# A nanobody against sensory transduction protein regX3

The target is sensory transduction protein regX3 from a Lachnospiraceae bacterium.

Target sequence: MELISRVKALLRRTKDMVETPVLTSGSIEVDTEKRIVTVNGAVCELTFKEFELLKMLLINQGIVLSRNKIMDQVWGFDYEGESRTVDMHIKTLRQKLGEGGGAIKTVRNVGYVMGR

Starting nanobody, numbered sequentially along the chain: DVQLVESGGGLVNPGGSLRLSCAASGRITSNNYMGWFRQAPGKEREFVVAIDRSGSSYDAVSLEGRFTISRDNAKNTVYLQINSLRPEDTAVYYCASREGDPDIIEIDPDSYPYWGQGTLVTVSS

A model of the two together, with the target as the first chain:
Amino acid sequence: MELISRVKALLRRTKDMVETPVLTSGSIEVDTEKRIVTVNGAVCELTFKEFELLKMLLINQGIVLSRNKIMDQVWGFDYEGESRTVDMHIKTLRQKLGEGGGAIKTVRNVGYVMGR
Amino acid sequence: DVQLVESGGGLVNPGGSLRLSCAASGRITSNNYMGWFRQAPGKEREFVVAIDRSGSSYDAVSLEGRFTISRDNAKNTVYLQINSLRPEDTAVYYCASREGDPDIIEIDPDSYPYWGQGTLVTVSS
């Protein structure tokens, strides 16, 4: 019994390292392992940063994220670009997501949130 | 006249739960953006959670998912379910409402023209 429990814990850790969840919001679907994004079943091609931004929004769905927090997590806290970099990527991401882009809401004077 | 009336506050033990209600009347309709704020002693009023007219909700990061808002349009009432209560949740809880662009989320209390009187939640330490 204890050996089985230790094997299960090891397998679960390995799964967590290799197997990542599929993230969804309405018509948006993101396979984080394969880095494939679809909107209503159609493949949506994103840049590396756009993908990371969408992933962060989906992981934190319903939670208001400040521009600074987004910048720190997607670009890194030592990135010296302007916080308007976040705004420009949100704009492009919304455009590429088409109808699905409506799920990304602006929080006035703060940042962004992925709604349901 | 516009009125928001909170109820459901009280004294609870840590780890307990409360359900707050906010009954709306007058010009406040299902098209209004509805939210909950709180004010702890000596602190400024802070955003807790909001629900838009489509039923989508948005939470403050610090709440760790312990607060759930829901809306009953037939009763023109919003609810706040507070779970796993902690002493730091002790505050007066206010219901607030605003009209405005449904694509823009406001978390600044100054952006809300309509407020209730508040209901006190005390979590014993």

All structures and outcomes here are model predictions, and none has been checked by experiment.

## CDR2 and CDR3 around target Lys105

Trial 1 changes the binder's tyrosine 58 to phenylalanine, and the predicted binding outlook is negative. In the starting design, our baseline, this CDR2 ring rests against target Lys105, Val113 and Gly115. Only a hydroxyl is removed, yet the model can no longer place the binder reliably.

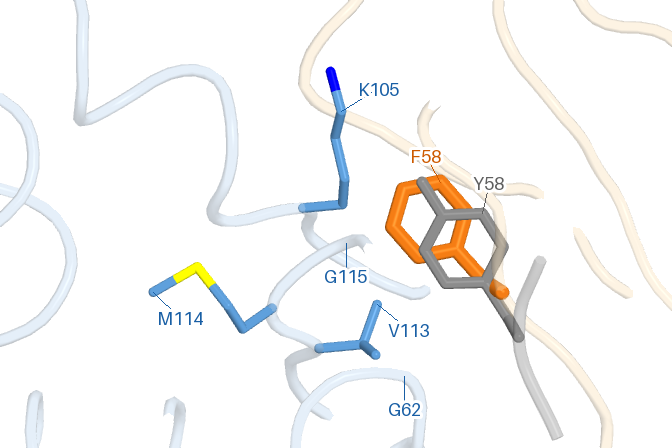
Tyrosine 58 to phenylalanine near target Lys105, Val113 and Gly115, with the old side chain gray, the new one orange and target residues blue. Only one of the repeated predictions is pictured each time, with dashes for its possible hydrogen bonds; the text goes by what most predictions agree on, which may be fewer bonds.

Trial 2 changes isoleucine 105 to methionine in CDR3, with weakened binding as the predicted consequence. The isoleucine packs against target Lys105 and Val107 and makes backbone hydrogen bonds with Thr106 and Arg108. Methionine, also hydrophobic but more flexible, gives no dependable binding arrangement.

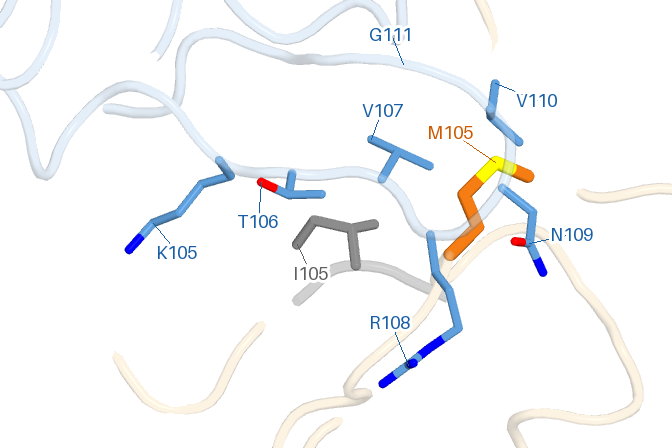
Isoleucine 105 to methionine, overlaid on the baseline pose near target Lys105 through Arg108.

Trial 3 combines tyrosine 58 to serine with proline 102 to isoleucine, which in silico should lower affinity. Serine gives up the ring's broad packing surface, while the binder's Pro102 only grazed target Lys105. The binder's placement becomes uncertain, and either change could be responsible.

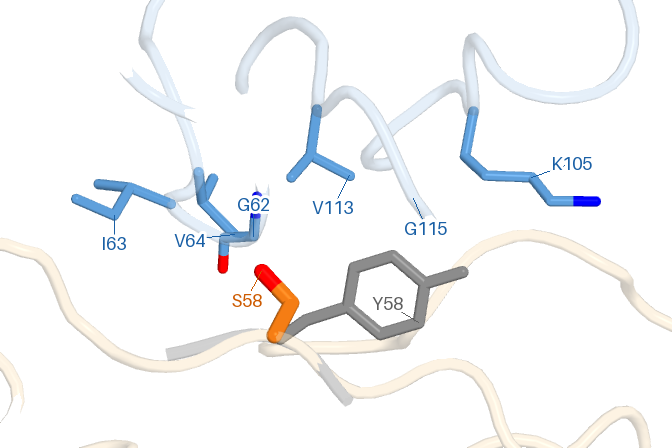
Tyrosine 58 to serine, overlaid on the baseline pose near target Lys105, Val113 and Gly115.

Trial 4 changes tyrosine 58 to tryptophan, and the modelled outlook is unfavorable. No convincing complex emerges. The larger ring may not fit the surface that tyrosine covers on target Lys105, Val113 and Gly115.

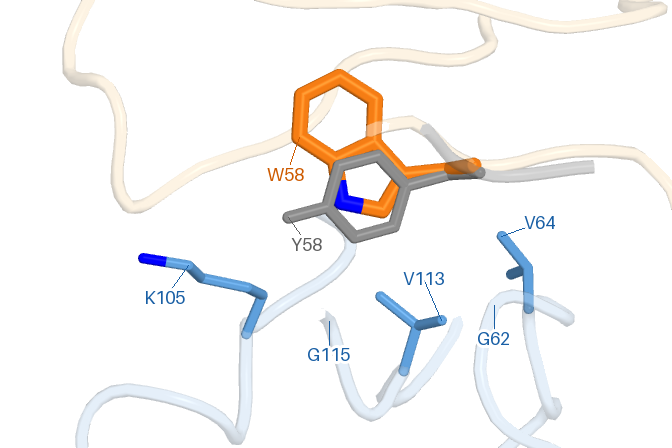
Tyrosine 58 to tryptophan, overlaid on the baseline pose near target Lys105, Val113 and Gly115.

Trial 5 pairs aspartate 103 to isoleucine with isoleucine 105 to proline, and the expected consequence is weaker binding. The first removes a salt bridge to target Lys105. The second removes a backbone NH where the binder hydrogen-bonds along a target strand. The docking is unresolved, and the two effects cannot be separated.

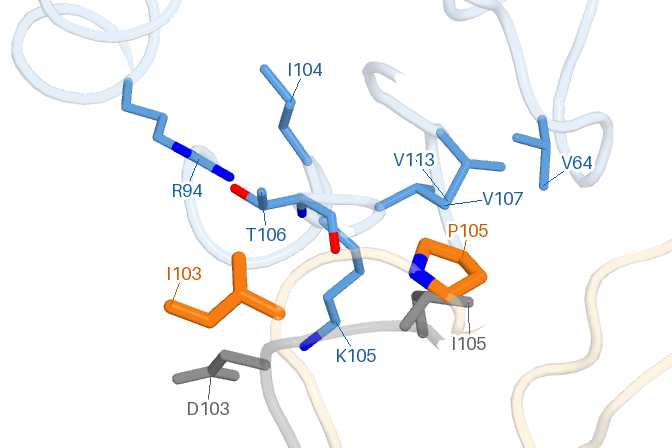
Aspartate 103 to isoleucine and isoleucine 105 to proline, overlaid on the baseline pose near target Lys105, Thr106 and Val107.

Trial 6 changes isoleucine 105 to tyrosine, which in silico should reduce affinity. The model finds no trustworthy fit, perhaps because a bulky ring is awkward where isoleucine meets target Lys105 and Val107. The starting design remains the baseline.

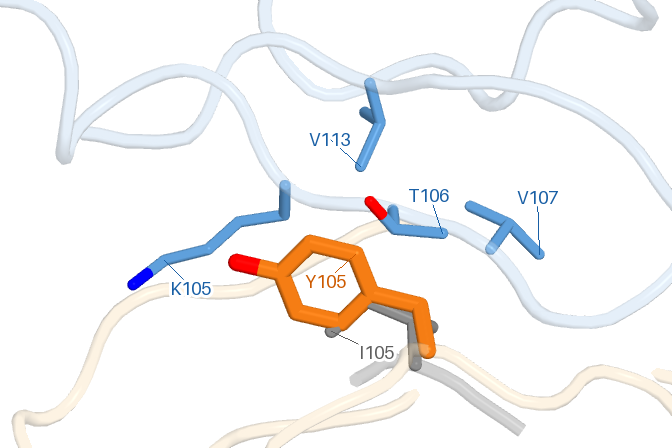
Isoleucine 105 to tyrosine, overlaid on the baseline pose near target Lys105, Val107 and Val113.

## Contacts along the target's backbone

Trial 7 combines aspartate 59 to glutamate with aspartate 103 to glutamine, and the predicted outlook is positive. The longer Glu59 keeps the backbone hydrogen bonds to target Gly62 and Val64 and adds packing against Ile63. Gln103 trades the salt bridge to target Lys105 for contact with Gly102 and a backbone hydrogen bond to Thr106. Neither change can be credited alone, and both enter the baseline.

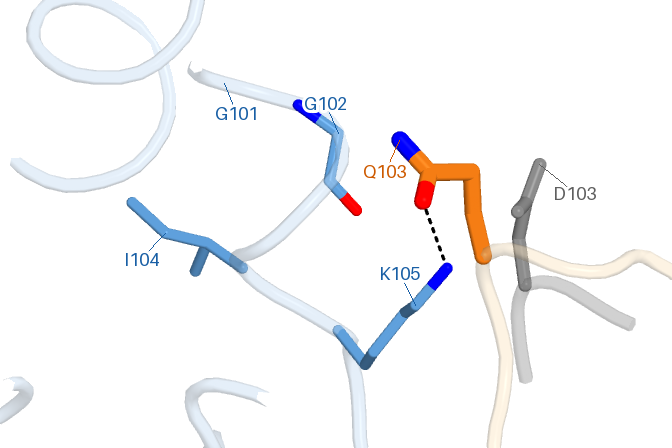
Aspartate 103 to glutamine, near target Gly101, Gly102, Ile104 and Lys105.

Trial 8 changes the binder's isoleucine 104 to valine, with weaker binding as the computed consequence. Both residues lean on target Arg108, so the contacts do not explain the difference. Valine, one carbon smaller, may cover less of the arginine's nonpolar stem.

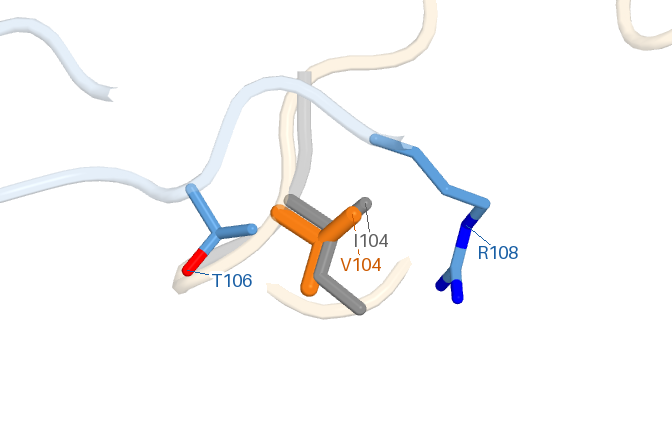
Isoleucine 104 to valine, beside target Thr106 and Arg108.

Trial 9 changes serine 57 to threonine in CDR2, which in silico should raise affinity. Serine only brushes target Gly62, Gly115 and Arg116, whereas Thr57 forms a backbone-to-backbone hydrogen bond with Arg116. Threonine's branched side chain tends to favor an extended backbone, which may position that bond. Thr57 joins the baseline.

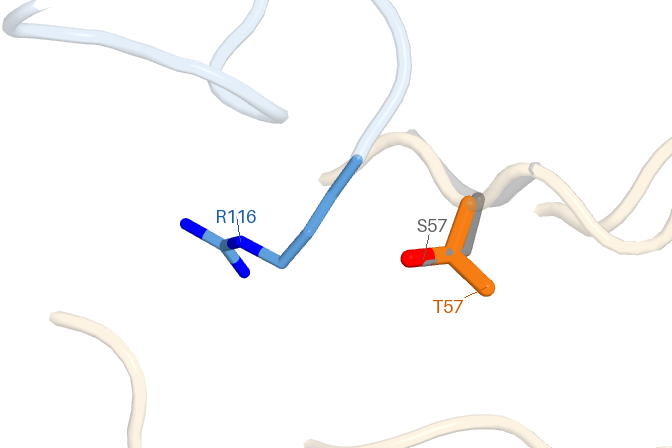
Serine 57 to threonine, beside target Arg116.

## CDR3 from target Val107 to Val110

Trial 10 changes isoleucine 107 to glutamate, and the predicted outlook is strongly negative. The isoleucine lies against target Val107 and Val110, and without it the model cannot settle on a complex. Two valines offer nothing to compensate a carboxylate for losing its surrounding water, which probably explains the cost.

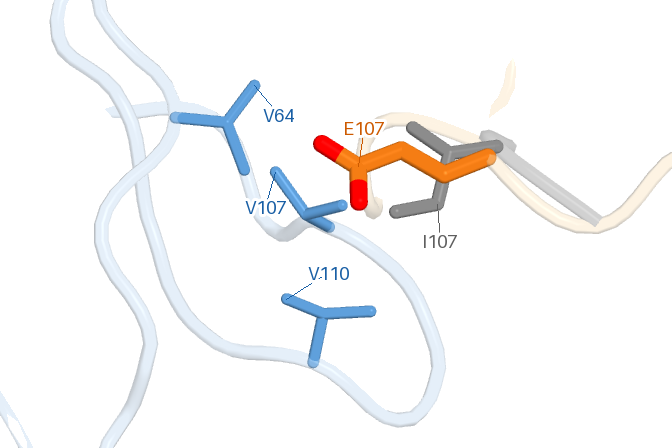
Isoleucine 107 to glutamate, overlaid on the baseline pose near target Val64, Val107 and Val110.

Trial 11 pairs isoleucine 104 to lysine with glutamate 106 to tyrosine, and the expected consequence is much weaker binding. Both original residues pack against target Arg108, and Glu106 also forms a salt bridge with it. The pair removes that negative charge and brings in a positive one, plausibly repelling the arginine. No reliable placement results.

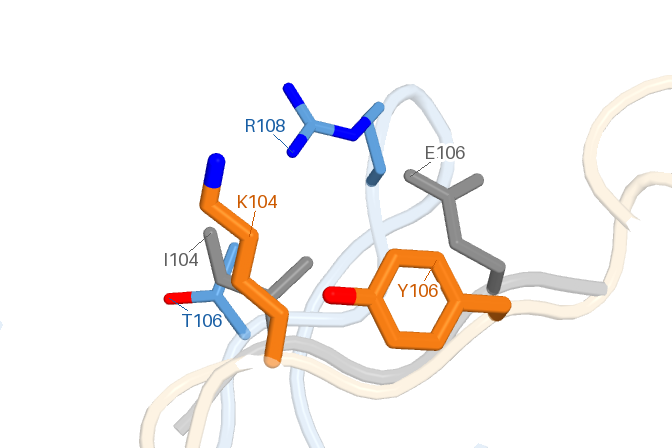
Isoleucine 104 to lysine and glutamate 106 to tyrosine, overlaid on the baseline pose near target Thr106 and Arg108.

Trial 12 changes isoleucine 105 to leucine, which in silico should raise affinity substantially. Leucine keeps the backbone bond to target Thr106 and the packing on Val107, but loses the Lys105 contact and the backbone bond to Arg108. The contacts alone therefore do not explain the gain. Leucine branches one carbon farther from the backbone and may simply fit more comfortably. It is carried into the baseline.

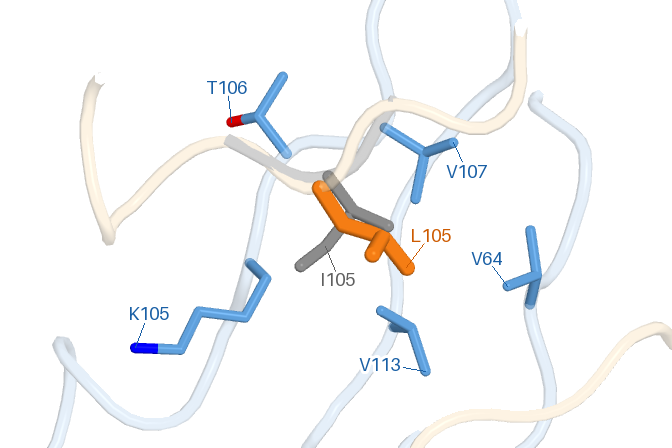
Isoleucine 105 to leucine, near target Val64, Lys105, Thr106, Val107 and Val113.

## CDR2 near target Gly115

Trial 13 changes tyrosine 58 to proline, and the modelled outlook is very poor. The binder's position becomes unclear. Proline removes the aromatic surface facing target Lys105, Val113 and Gly115, and it may also distort the backbone between Thr57 and Glu59, both of which hydrogen-bond to the target.

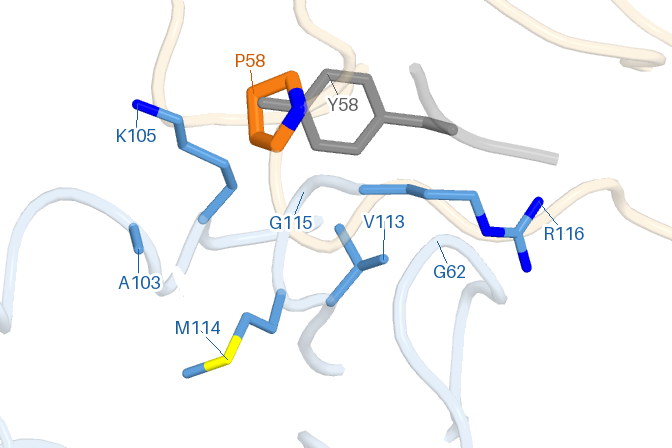
Tyrosine 58 to proline, overlaid on the baseline pose near target Lys105, Val113 and Gly115.

Trial 14 changes serine 56 to threonine, with greatly weakened binding as the predicted consequence. Threonine keeps serine's contact with target Gly115 and adds Arg116. In CDR3, however, Gln103 loses a hydrogen bond it makes to target Lys105 in the current baseline, and Glu106 stops packing against Arg108. The added methyl may nudge the whole binder, so a substitution that helps at position 57 need not help next door.

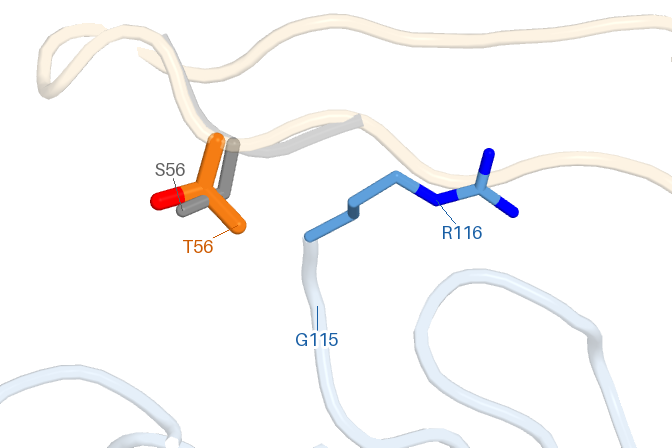
Serine 56 to threonine, beside target Gly115 and Arg116.

## CDR3 beside target Arg108

Trial 15 changes glutamate 106 to tryptophan, which in silico should lower affinity sharply. Aromatic rings can stack on arginine, but this one finds no lasting contact to replace the salt bridge and packing with target Arg108. The binder shifts: Glu59 loses its contacts with target Ile63 and Val64, and Gln103 its hydrogen bond to Lys105.

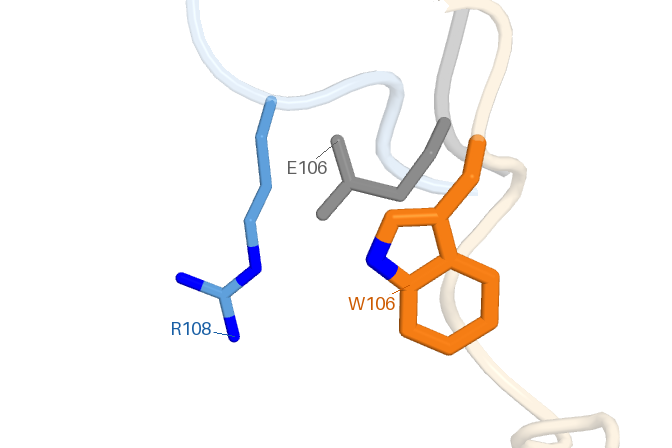
Glutamate 106 to tryptophan, shown with target Arg108.

Trial 16 combines proline 102 to glutamate with isoleucine 104 to valine, and the predicted outlook is strongly unfavorable. Glu102 gains a hydrogen bond to target Lys105 involving the backbone, and Val104 still touches Arg108. However, the Gln103 bond to Lys105 and the Glu106 packing on Arg108 disappear. Valine alone hurt an earlier baseline, so the glutamate's share is uncertain.

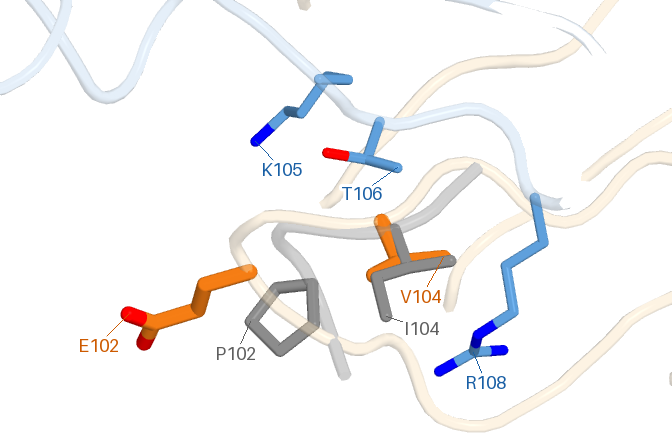
Proline 102 to glutamate and isoleucine 104 to valine, near target Lys105, Thr106 and Arg108.

## The surface around target Val113

Trial 17 repeats tyrosine 58 to phenylalanine on the current baseline, and the computed consequence is weakened binding. This time the ring keeps its contacts with target Lys105, Val113 and Gly115. The binder's Asp52 gains a salt bridge to Lys105, but Gln103 loses its hydrogen bond to that lysine and Glu59 its backbone bond to target Val64. Tyrosine's hydroxyl may help organize these neighboring interactions.

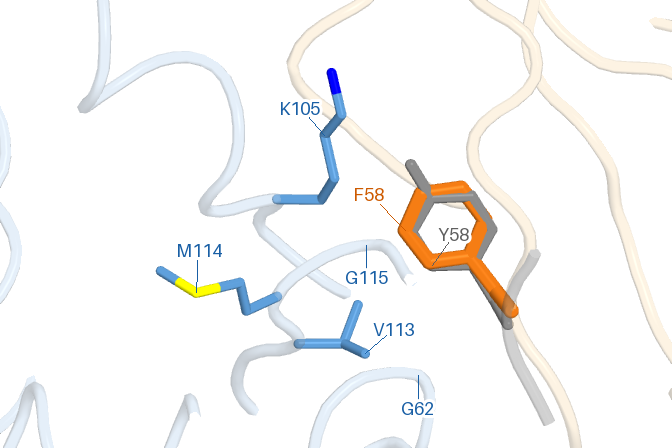
Tyrosine 58 to phenylalanine, near target Gly62, Lys105, Val113 and Gly115.

Trial 18 changes leucine 105 to valine, which in silico should lower affinity greatly. Valine retains the contacts with target Thr106 and Val107 and adds Lys105 and Val113, while the binder's Ile104 now touches Thr106. Yet Gln103 loses its hydrogen bond to target Lys105. The shorter side chain may draw the loop into a less favorable position despite the extra contacts.

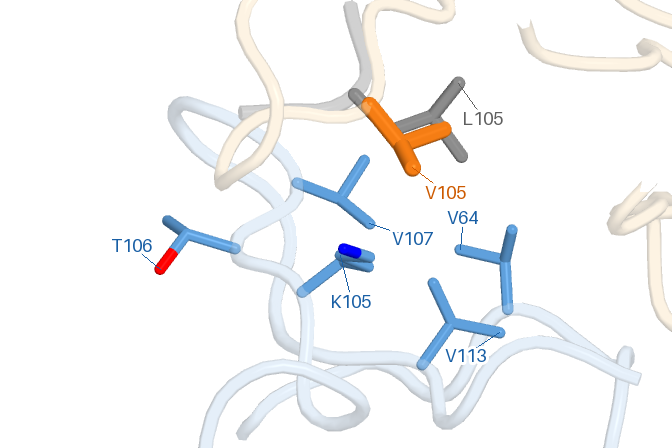
Leucine 105 to valine, near target Lys105, Thr106, Val107 and Val113.

## The whole interface

The best design is the one from trial 12, carrying Thr57, Glu59, Gln103 and Leu105. It is predicted to bind far better than the start, and its interface is modelled with confidence.

Final sequence: DVQLVESGGGLVNPGGSLRLSCAASGRITSNNYMGWFRQAPGKEREFVVAIDRSGSTYEAVSLEGRFTISRDNAKNTVYLQINSLRPEDTAVYYCASREGDPQILEIDPDSYPYWGQGTLVTVSS

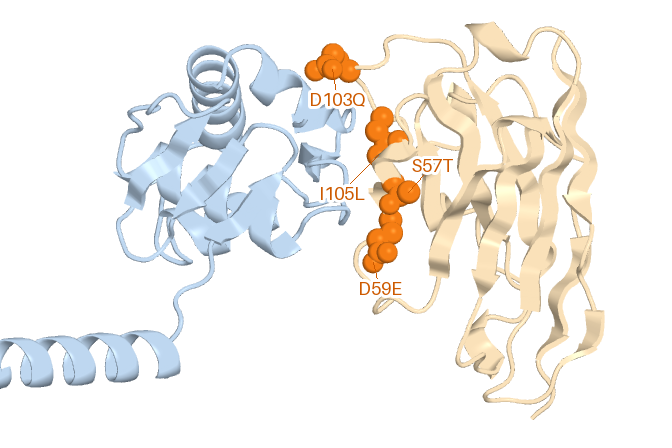
The final complex, with the target pale blue, the binder pale orange and side chains that differ from the start as orange spheres.

The predictions favor a binder that hydrogen-bonds to the target's backbone with both loops. In CDR2, they favor a small serine at 56 against target Gly115, threonine at 57 paired with Arg116, and tyrosine at 58 over Lys105, Val113 and Gly115. Glu59 bonds to target Gly62 and Val64 and, in the final model, forms a salt bridge with Arg116. It shares target Ile63 with the binder's framework residue Val61.

In CDR3, the predictions favor a polar glutamine at 103, tested only together with Glu59, bonding to target Lys105 and Thr106. They prefer leucine at 105 along target Thr106 and Val107, isoleucine at 104 and an acidic glutamate at 106 against Arg108, and a hydrophobic isoleucine at 107 on Val107 and Val110.

They argue against replacing Tyr58, enlarging Ser56, shortening Ile104 or Leu105, putting a charge at 107, or trading the charge at 106 for a ring. They also caution against valuing a new contact that costs established ones elsewhere, especially the bond from the binder's Gln103 to target Lys105.